Antibody Fv designs against a NifU C-terminal domain protein

The starting Fv covered a surface made of one helix face, neighbouring strands and the C-terminal residue, where hydrophobic side chains lay among lysines and acidic groups. The target was the NIF system FeS cluster assembly NifU C-terminal domain-containing protein from Bacteroidota. All structures and effects described here came from computational prediction, and none was confirmed by experiment.

Target sequence: MNESNLIERVNKGLEEIRPFLQRDGGDVTFIKVTSDSEVIIKLEGACQSCDVNQMTLKNGIEQSVKKYAPEIKIVKTL

Starting Fv: VH: EVKLHQSGAELVNPGASVKISCKAPGYTLTDSIMEWVKQRPGHGLEWIGEILVEEGSTNYNEKFKDKATFTADTSSNTAYMQLSSLTSDDSAVYYCAKDDFDYWGQGTTVTVSS VL: DIELTQSPSSMYASLGERVTITCKASQDVKDRINWFQQKPGKSPKTLIYHTDKLADGVPSRFSGSGSGQDYSLIISSLEFEDMGIYYCLQDYYSPYTFGGGTKLELK

Modelled complex:
Amino acid sequence: MNESNLIERVNKGLEEIRPFLQRDGGDVTFIKVTSDSEVIIKLEGACQSCDVNQMTLKNGIEQSVKKYAPEIKIVKTL
Amino acid sequence: EVKLHQSGAELVNPGASVKISCKAPGYTLTDSIMEWVKQRPGHGLEWIGEILVEEGSTNYNEKFKDKATFTADTSSNTAYMQLSSLTSDDSAVYYCAKDDFDYWGQGTTVTVSS
Amino acid sequence: DIELTQSPSSMYASLGERVTITCKASQDVKDRINWFQQKPGKSPKTLIYHTDKLADGVPSRFSGSGSGQDYSLIISSLEFEDMGIYYCLQDYYSPYTFGGGTKLELK
């Protein structure tokens, strides 16, 4: 797998969901893709302790990432 | 085989702090997530949280957010967990683990005097 | 938090017996179930990761299965060295959570 291509597609998924996070005062930062096809991100601002269900947020971000990078297994938040 | 080496046992007074180290001789921790786990007799295993060693980002179990602080020193290839304001409930064996719990340290026993 | 319910909490089994230990999650954990063995005075040892993947150096008599909320660890033919406490862990949803453990004793 071309890692640069994969990272680009992962970021495309993150960019798609970013406006929804920003509306609630949050944001997302890409950290890395692991060799096991896991994406590591950091949630910023209100999303760290926001009134949005964290499990729902994780699943939504993961779905958006997998839309453009279906080989990604999970999205892990730090 | 990767072996994590933790600092030695601690016997401490209530209200004190301890800092446990976790090192992987011969392996680089910079790409790793280090996990921290608590084990008390009769309470099983509890996940305390994790740190991405190179970047320094942390994820704490909310239960331990005011108790544990993770740091790492990439130059010494060592991760640390500090436990603060110790009480008898903090007496336990503490483990570090890396690479999705594939490798575990030998454990550090902390005993808080009653 | 995701609750993992292990069954049984303890059991006796004979050498050569097939042993099955279960772990039920309170919701779908996307196959992110890991199994550990712990012997007295020792740190946990990884047996199975991500439901059914055998960790390096673990005997092939150990296997895992499951999906969704229901997972199992299987020892096809019990050996004396397999006595100890077995734990499942889900590492999909934060906080990661362990099952309560299953103590396996020789009959």

Binder residues carry H: or L: for the heavy or light chain, numbered sequentially along each, and unprefixed residues belong to the target. At the start, L:Tyr92 and L:Tyr93 lay against the helix bearing Met55, Lys58 and Asn59, while CDR-H2 gathered around the terminal Leu78. On the strands, H:Glu50 paired with Lys76 and L:Arg32 with Glu38. Each design was made from the best one so far, called the reference, and compared with it.

1. L:Y92R, in CDR-L3, had a strongly negative predicted effect. The tyrosine had rested against Lys58, Glu62 and Ile74 and hydrogen-bonded to Glu62, whereas the arginine variant could not be placed reliably. A long, positively charged side chain may have been unwelcome beside Lys58, even with Glu62 nearby.

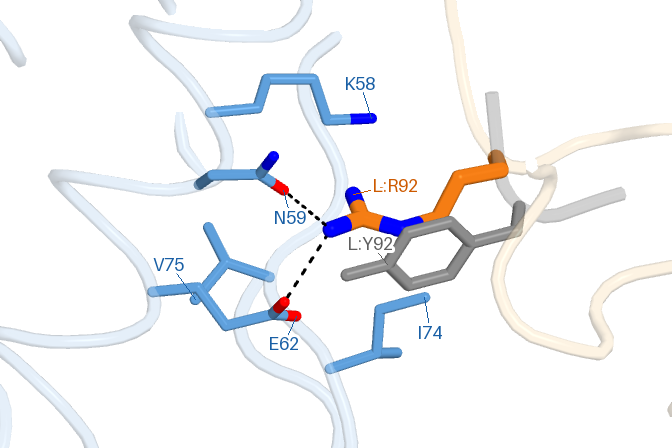
L:Y92R, with the old side chain in gray, the new one in orange, and target residues including Lys58, Glu62 and Ile74 in blue. Here and below, any dashes link polar atoms that lie close in one sampled model; the text follows the consensus of the predictions, so the two can differ.

2. H:I33T in CDR-H1 and L:Y96L in CDR-L3 together made the modelled interaction much weaker. Both original residues had met Lys76, the isoleucine by packing and the tyrosine through a hydrogen bond. No dependable complex emerged. Reduced support for the lysine was a possible cause, but the two mutations could not be judged separately.

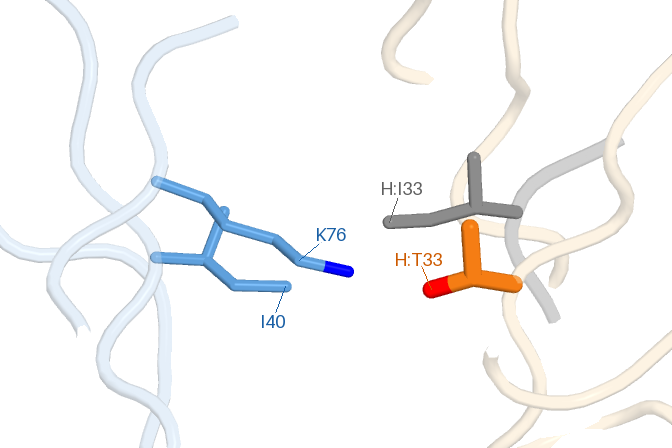
H:I33T beside target Ile40 and Lys76.

3. H:E55Q, in CDR-H2, was expected to reduce affinity sharply. The glutamate had only grazed Ile31, so its contacts did not explain why the binding mode became uncertain. Glutamine keeps the shape but removes the charge, which suggested a longer-range attraction to the target's lysines.

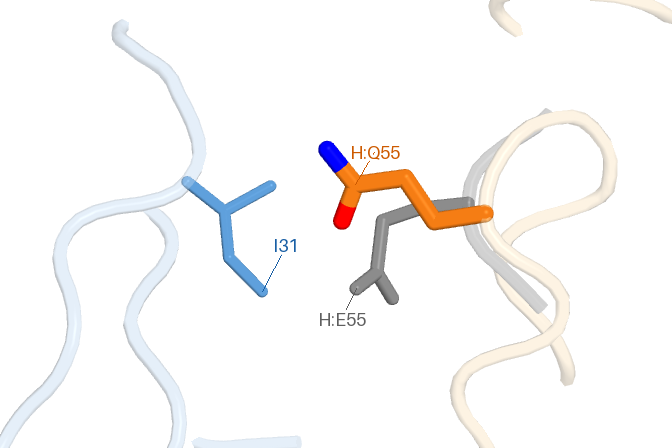
H:E55Q superimposed on the reference pose, near target Ile31.

4. With L:Y92W, the modelled interaction became far weaker. Tryptophan kept an aromatic ring at the site bordered by Lys58, Glu62 and Ile74, yet the Fv had no convincing placement. Together with the arginine result, this suggested limited room at the position.

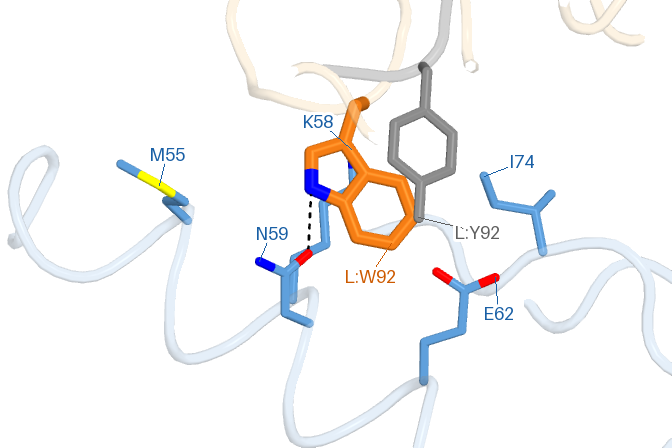
L:Y92W among target Met55, Lys58, Asn59, Glu62 and Ile74.

5. The predicted effect of H:E50M, in CDR-H2, was positive. The glutamate had formed a salt bridge with Lys76 and leaned on Leu78, while methionine only brushed Thr77 and Leu78. Around it, Lys76 lost its contacts with H:Ile33 and L:Tyr96 and paired with H:Asp100 in CDR-H3, and H:Glu55 gained packing and a salt bridge with Lys32. The benefit probably came from this rearrangement of charge pairs more than from methionine's own contacts. This design became the reference.

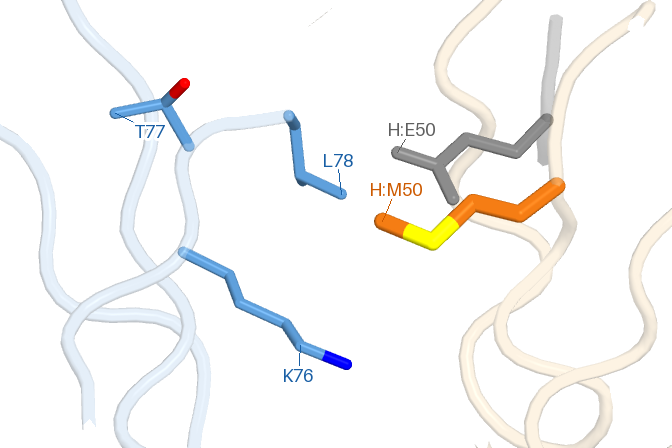
H:E50M with target Lys76, Thr77 and Leu78.

6. Combining H:N59W in CDR-H2 with L:Y93F in CDR-L3 had a large negative predicted effect. H:Asn59 had hydrogen-bonded to the Thr77 backbone and touched Leu78, and L:Tyr93 had lain against Met55 and Lys58 while hydrogen-bonding to target Asn59. The mutations removed an amide and a hydroxyl and added bulk near the C-terminus. Either mutation could have accounted for the lack of a credible complex.

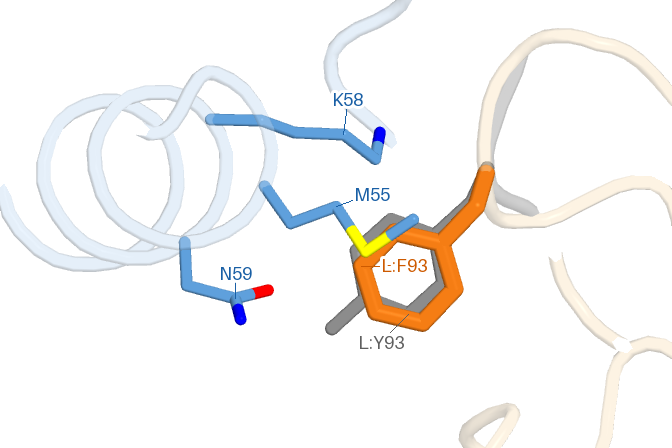
L:Y93F laid onto the reference pose, with target Met55, Lys58 and Asn59.

7. H:E55W with L:Q27W, the latter in CDR-L1, weakened the modelled interaction greatly and left the pose unresolved. H:Glu55 had been paired with Lys32, whereas L:Gln27 had made only glancing contact with Met55. Loss of the salt bridge seemed the likelier cause, although this design did not isolate it.

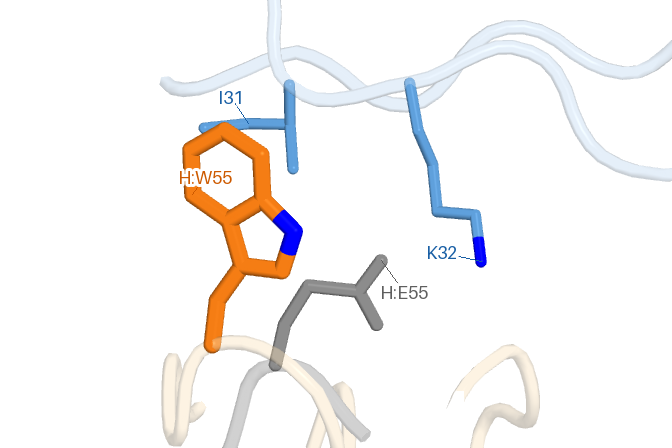
H:E55W next to target Ile31 and Lys32.

8. H:L29I, in CDR-H1, was predicted to be essentially neutral. Neither isomer kept up any contact with the target. Nearby, H:Leu52 exchanged its packing against Leu78 for packing against Lys32, with no evident net benefit, and the mutation was not carried forward.

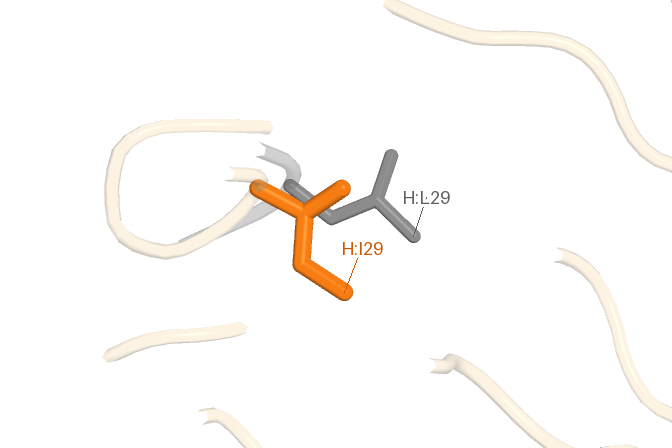
H:L29I, with no target residue close enough to be drawn.

9. L:Y96R was expected to reduce affinity substantially. In this reference the tyrosine only just reached Lys76, so little direct contact was at stake, yet the variant could not be positioned with confidence. Arginine may have repelled the lysine or competed with it for H:Asp100.

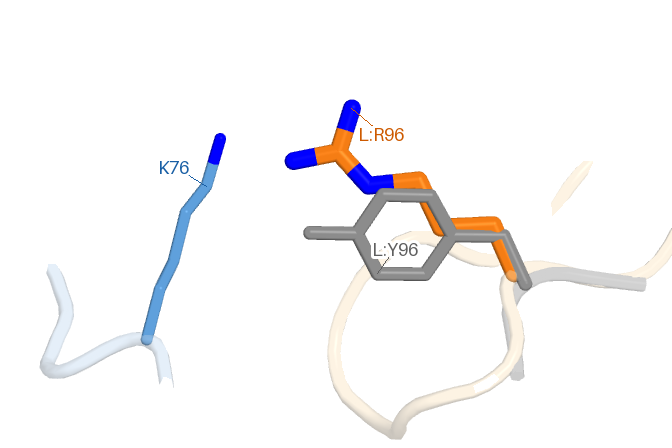
L:Y96R overlaid on the reference pose, beside target Lys76.

10. After H:L52I, in CDR-H2, the modelled interaction was much weaker. Leucine had nestled against Ile40 and Leu78, and no trustworthy pose was found with its isomer. Isoleucine is similarly hydrophobic but branches closer to the backbone, so side-chain shape appeared to matter at this patch.

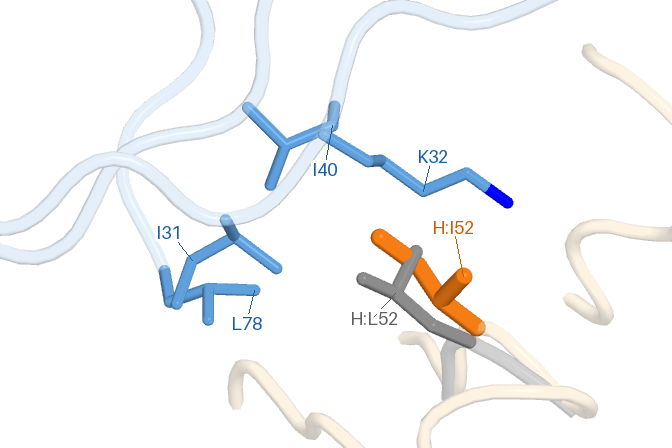
H:L52I placed on the reference pose, with target Ile31, Lys32, Ile40 and Leu78.

11. H:E55V produced a strongly negative predicted effect. Valine could not replace the salt bridge to Lys32, and the complex was poorly defined. Glutamine, tryptophan and valine differ widely in shape but all lack a negative charge, which pointed to the carboxylate as the important feature.

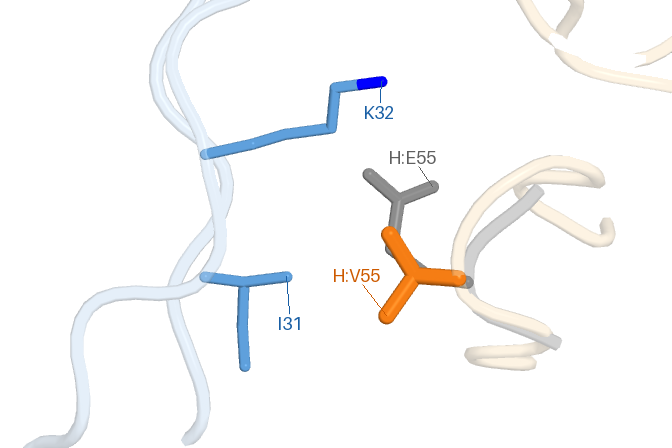
H:E55V superimposed on the reference pose, near target Ile31 and Lys32.

12. L:Y92N was expected to enhance affinity. Tyrosine had contacted Lys58, Glu62 and Ile74 and hydrogen-bonded to Asn59 and Glu62. Asparagine gave up that packing and those bonds, but kept an existing backbone hydrogen bond to Lys58 and added a side-chain bond to the same residue. A compact, neutral partner for the lysine apparently suited the site better than a broad ring. This design became the reference.

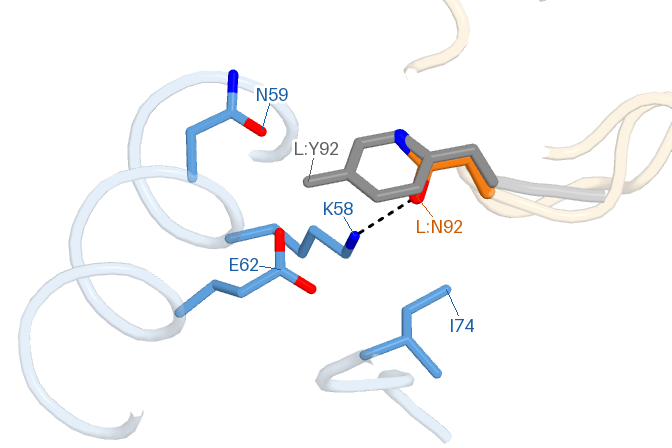
L:Y92N with target Lys58, Asn59, Glu62 and Ile74.

13. L:R32W in CDR-L1 and L:H50E in CDR-L2 together strengthened the modelled interaction. The arginine had paired with Glu38 and touched Ile74, but also sat near the like-charged Lys76. Tryptophan lost the salt bridge, removed that possible repulsion and lay against Lys73 and Ile74. L:Glu50 formed a salt bridge with Lys73 where histidine had made no lasting contact, and L:Lys30 gained a hydrogen bond to target Asn59. Both mutations plausibly suited this lysine-rich stretch, though their shares were unknown, and both entered the reference.

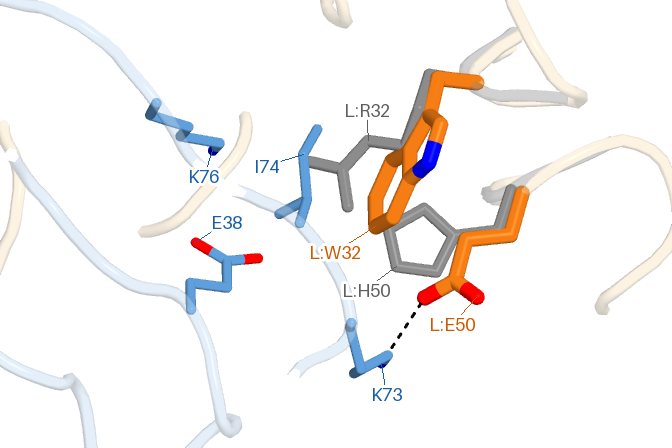
L:R32W and L:H50E with target Glu38, Lys73, Ile74 and Lys76.

14. For H:D100A in CDR-H3 with L:D91G in CDR-L3, the predicted effect was severely negative, and no reliable pose remained. Alanine removed a charge close to the acidic Asp36 and Glu38, but also the salt bridge with Lys76. L:Asp91 had only skimmed Ile74 and Lys76, although glycine might have loosened its loop. Losing two acids near Lys76 was a reasonable explanation, without singling out either.

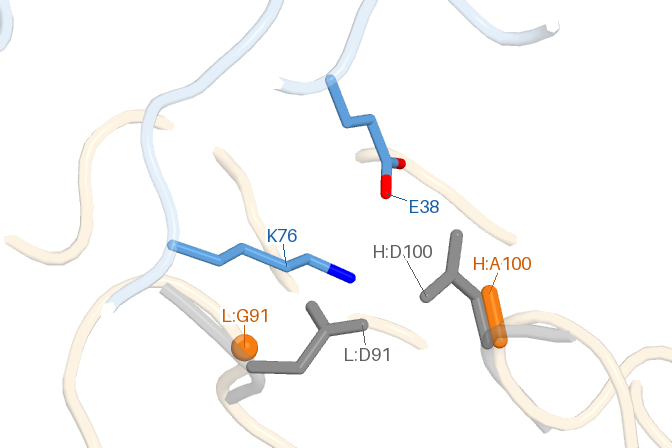
H:D100A and L:D91G laid onto the reference pose, with target Glu38 and Lys76.

15. H:N59F made the modelled interaction weaker. Phenylalanine still lay against Leu78 but could not reproduce the asparagine's hydrogen bond to the Thr77 backbone. L:Ser94 picked up a bond to that backbone, while H:Ser57 lost contact with Leu78. The exchange apparently did not make up for the missing amide.

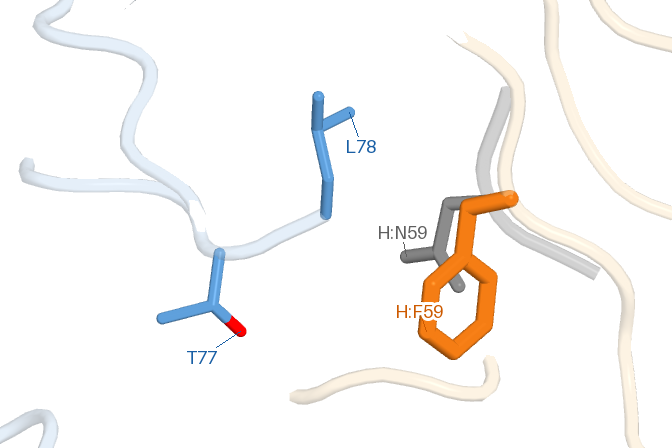
H:N59F beside target Thr77 and Leu78.

16. L:N92S was expected to reduce affinity. Serine preserved the backbone hydrogen bond to Lys58 but lost the side-chain bond, along with the contact that asparagine made with Ile74 in this reference. It was probably too short to reach either partner, so small size alone did not seem sufficient.

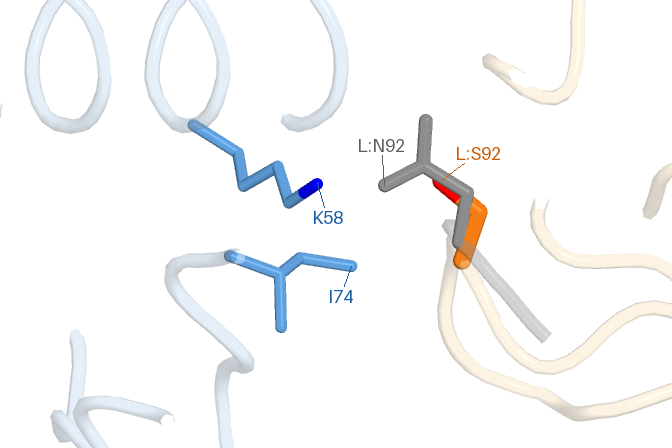
L:N92S with target Lys58 and Ile74.

The best design overall was design 13, carrying H:E50M, L:R32W, L:H50E and L:Y92N. Its modelled interaction was far stronger than that of the starting Fv, and its interface was predicted with moderate confidence.

Final Fv: VH: EVKLHQSGAELVNPGASVKISCKAPGYTLTDSIMEWVKQRPGHGLEWIGMILVEEGSTNYNEKFKDKATFTADTSSNTAYMQLSSLTSDDSAVYYCAKDDFDYWGQGTTVTVSS VL: DIELTQSPSSMYASLGERVTITCKASQDVKDWINWFQQKPGKSPKTLIYETDKLADGVPSRFSGSGSGQDYSLIISSLEFEDMGIYYCLQDNYSPYTFGGGTKLELK

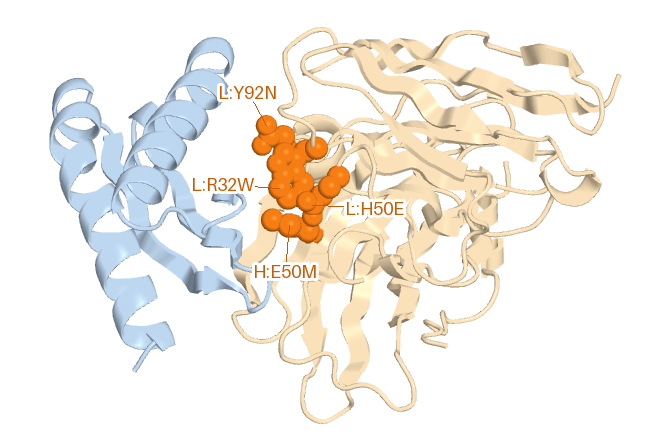
The whole final complex, with the target in pale blue, the binder in pale orange and the side chains that differ from the start as orange spheres.

Against this target, the predictions favored a binder that gave the lysines suitable partners: acids at H:55 for Lys32, H:100 for Lys76 and L:50 for Lys73, and asparagine at L:92 for Lys58. Placement mattered, since methionine was preferred to an acid at H:50. The hydrophobic patches were covered by H:Leu52 on Ile40 and Leu78, L:Trp32 on Ile74 and L:Tyr93 on Met55, while H:Asn59 held the Thr77 backbone. Support for H:100, L:32, L:50 and L:93 came only from contacts and paired mutations. The predictions argued against removing the charge at H:55, putting arginine beside the lysines at L:92 or L:96, and using an aromatic ring at H:59, isoleucine at H:52, or a very bulky or very short side chain at L:92.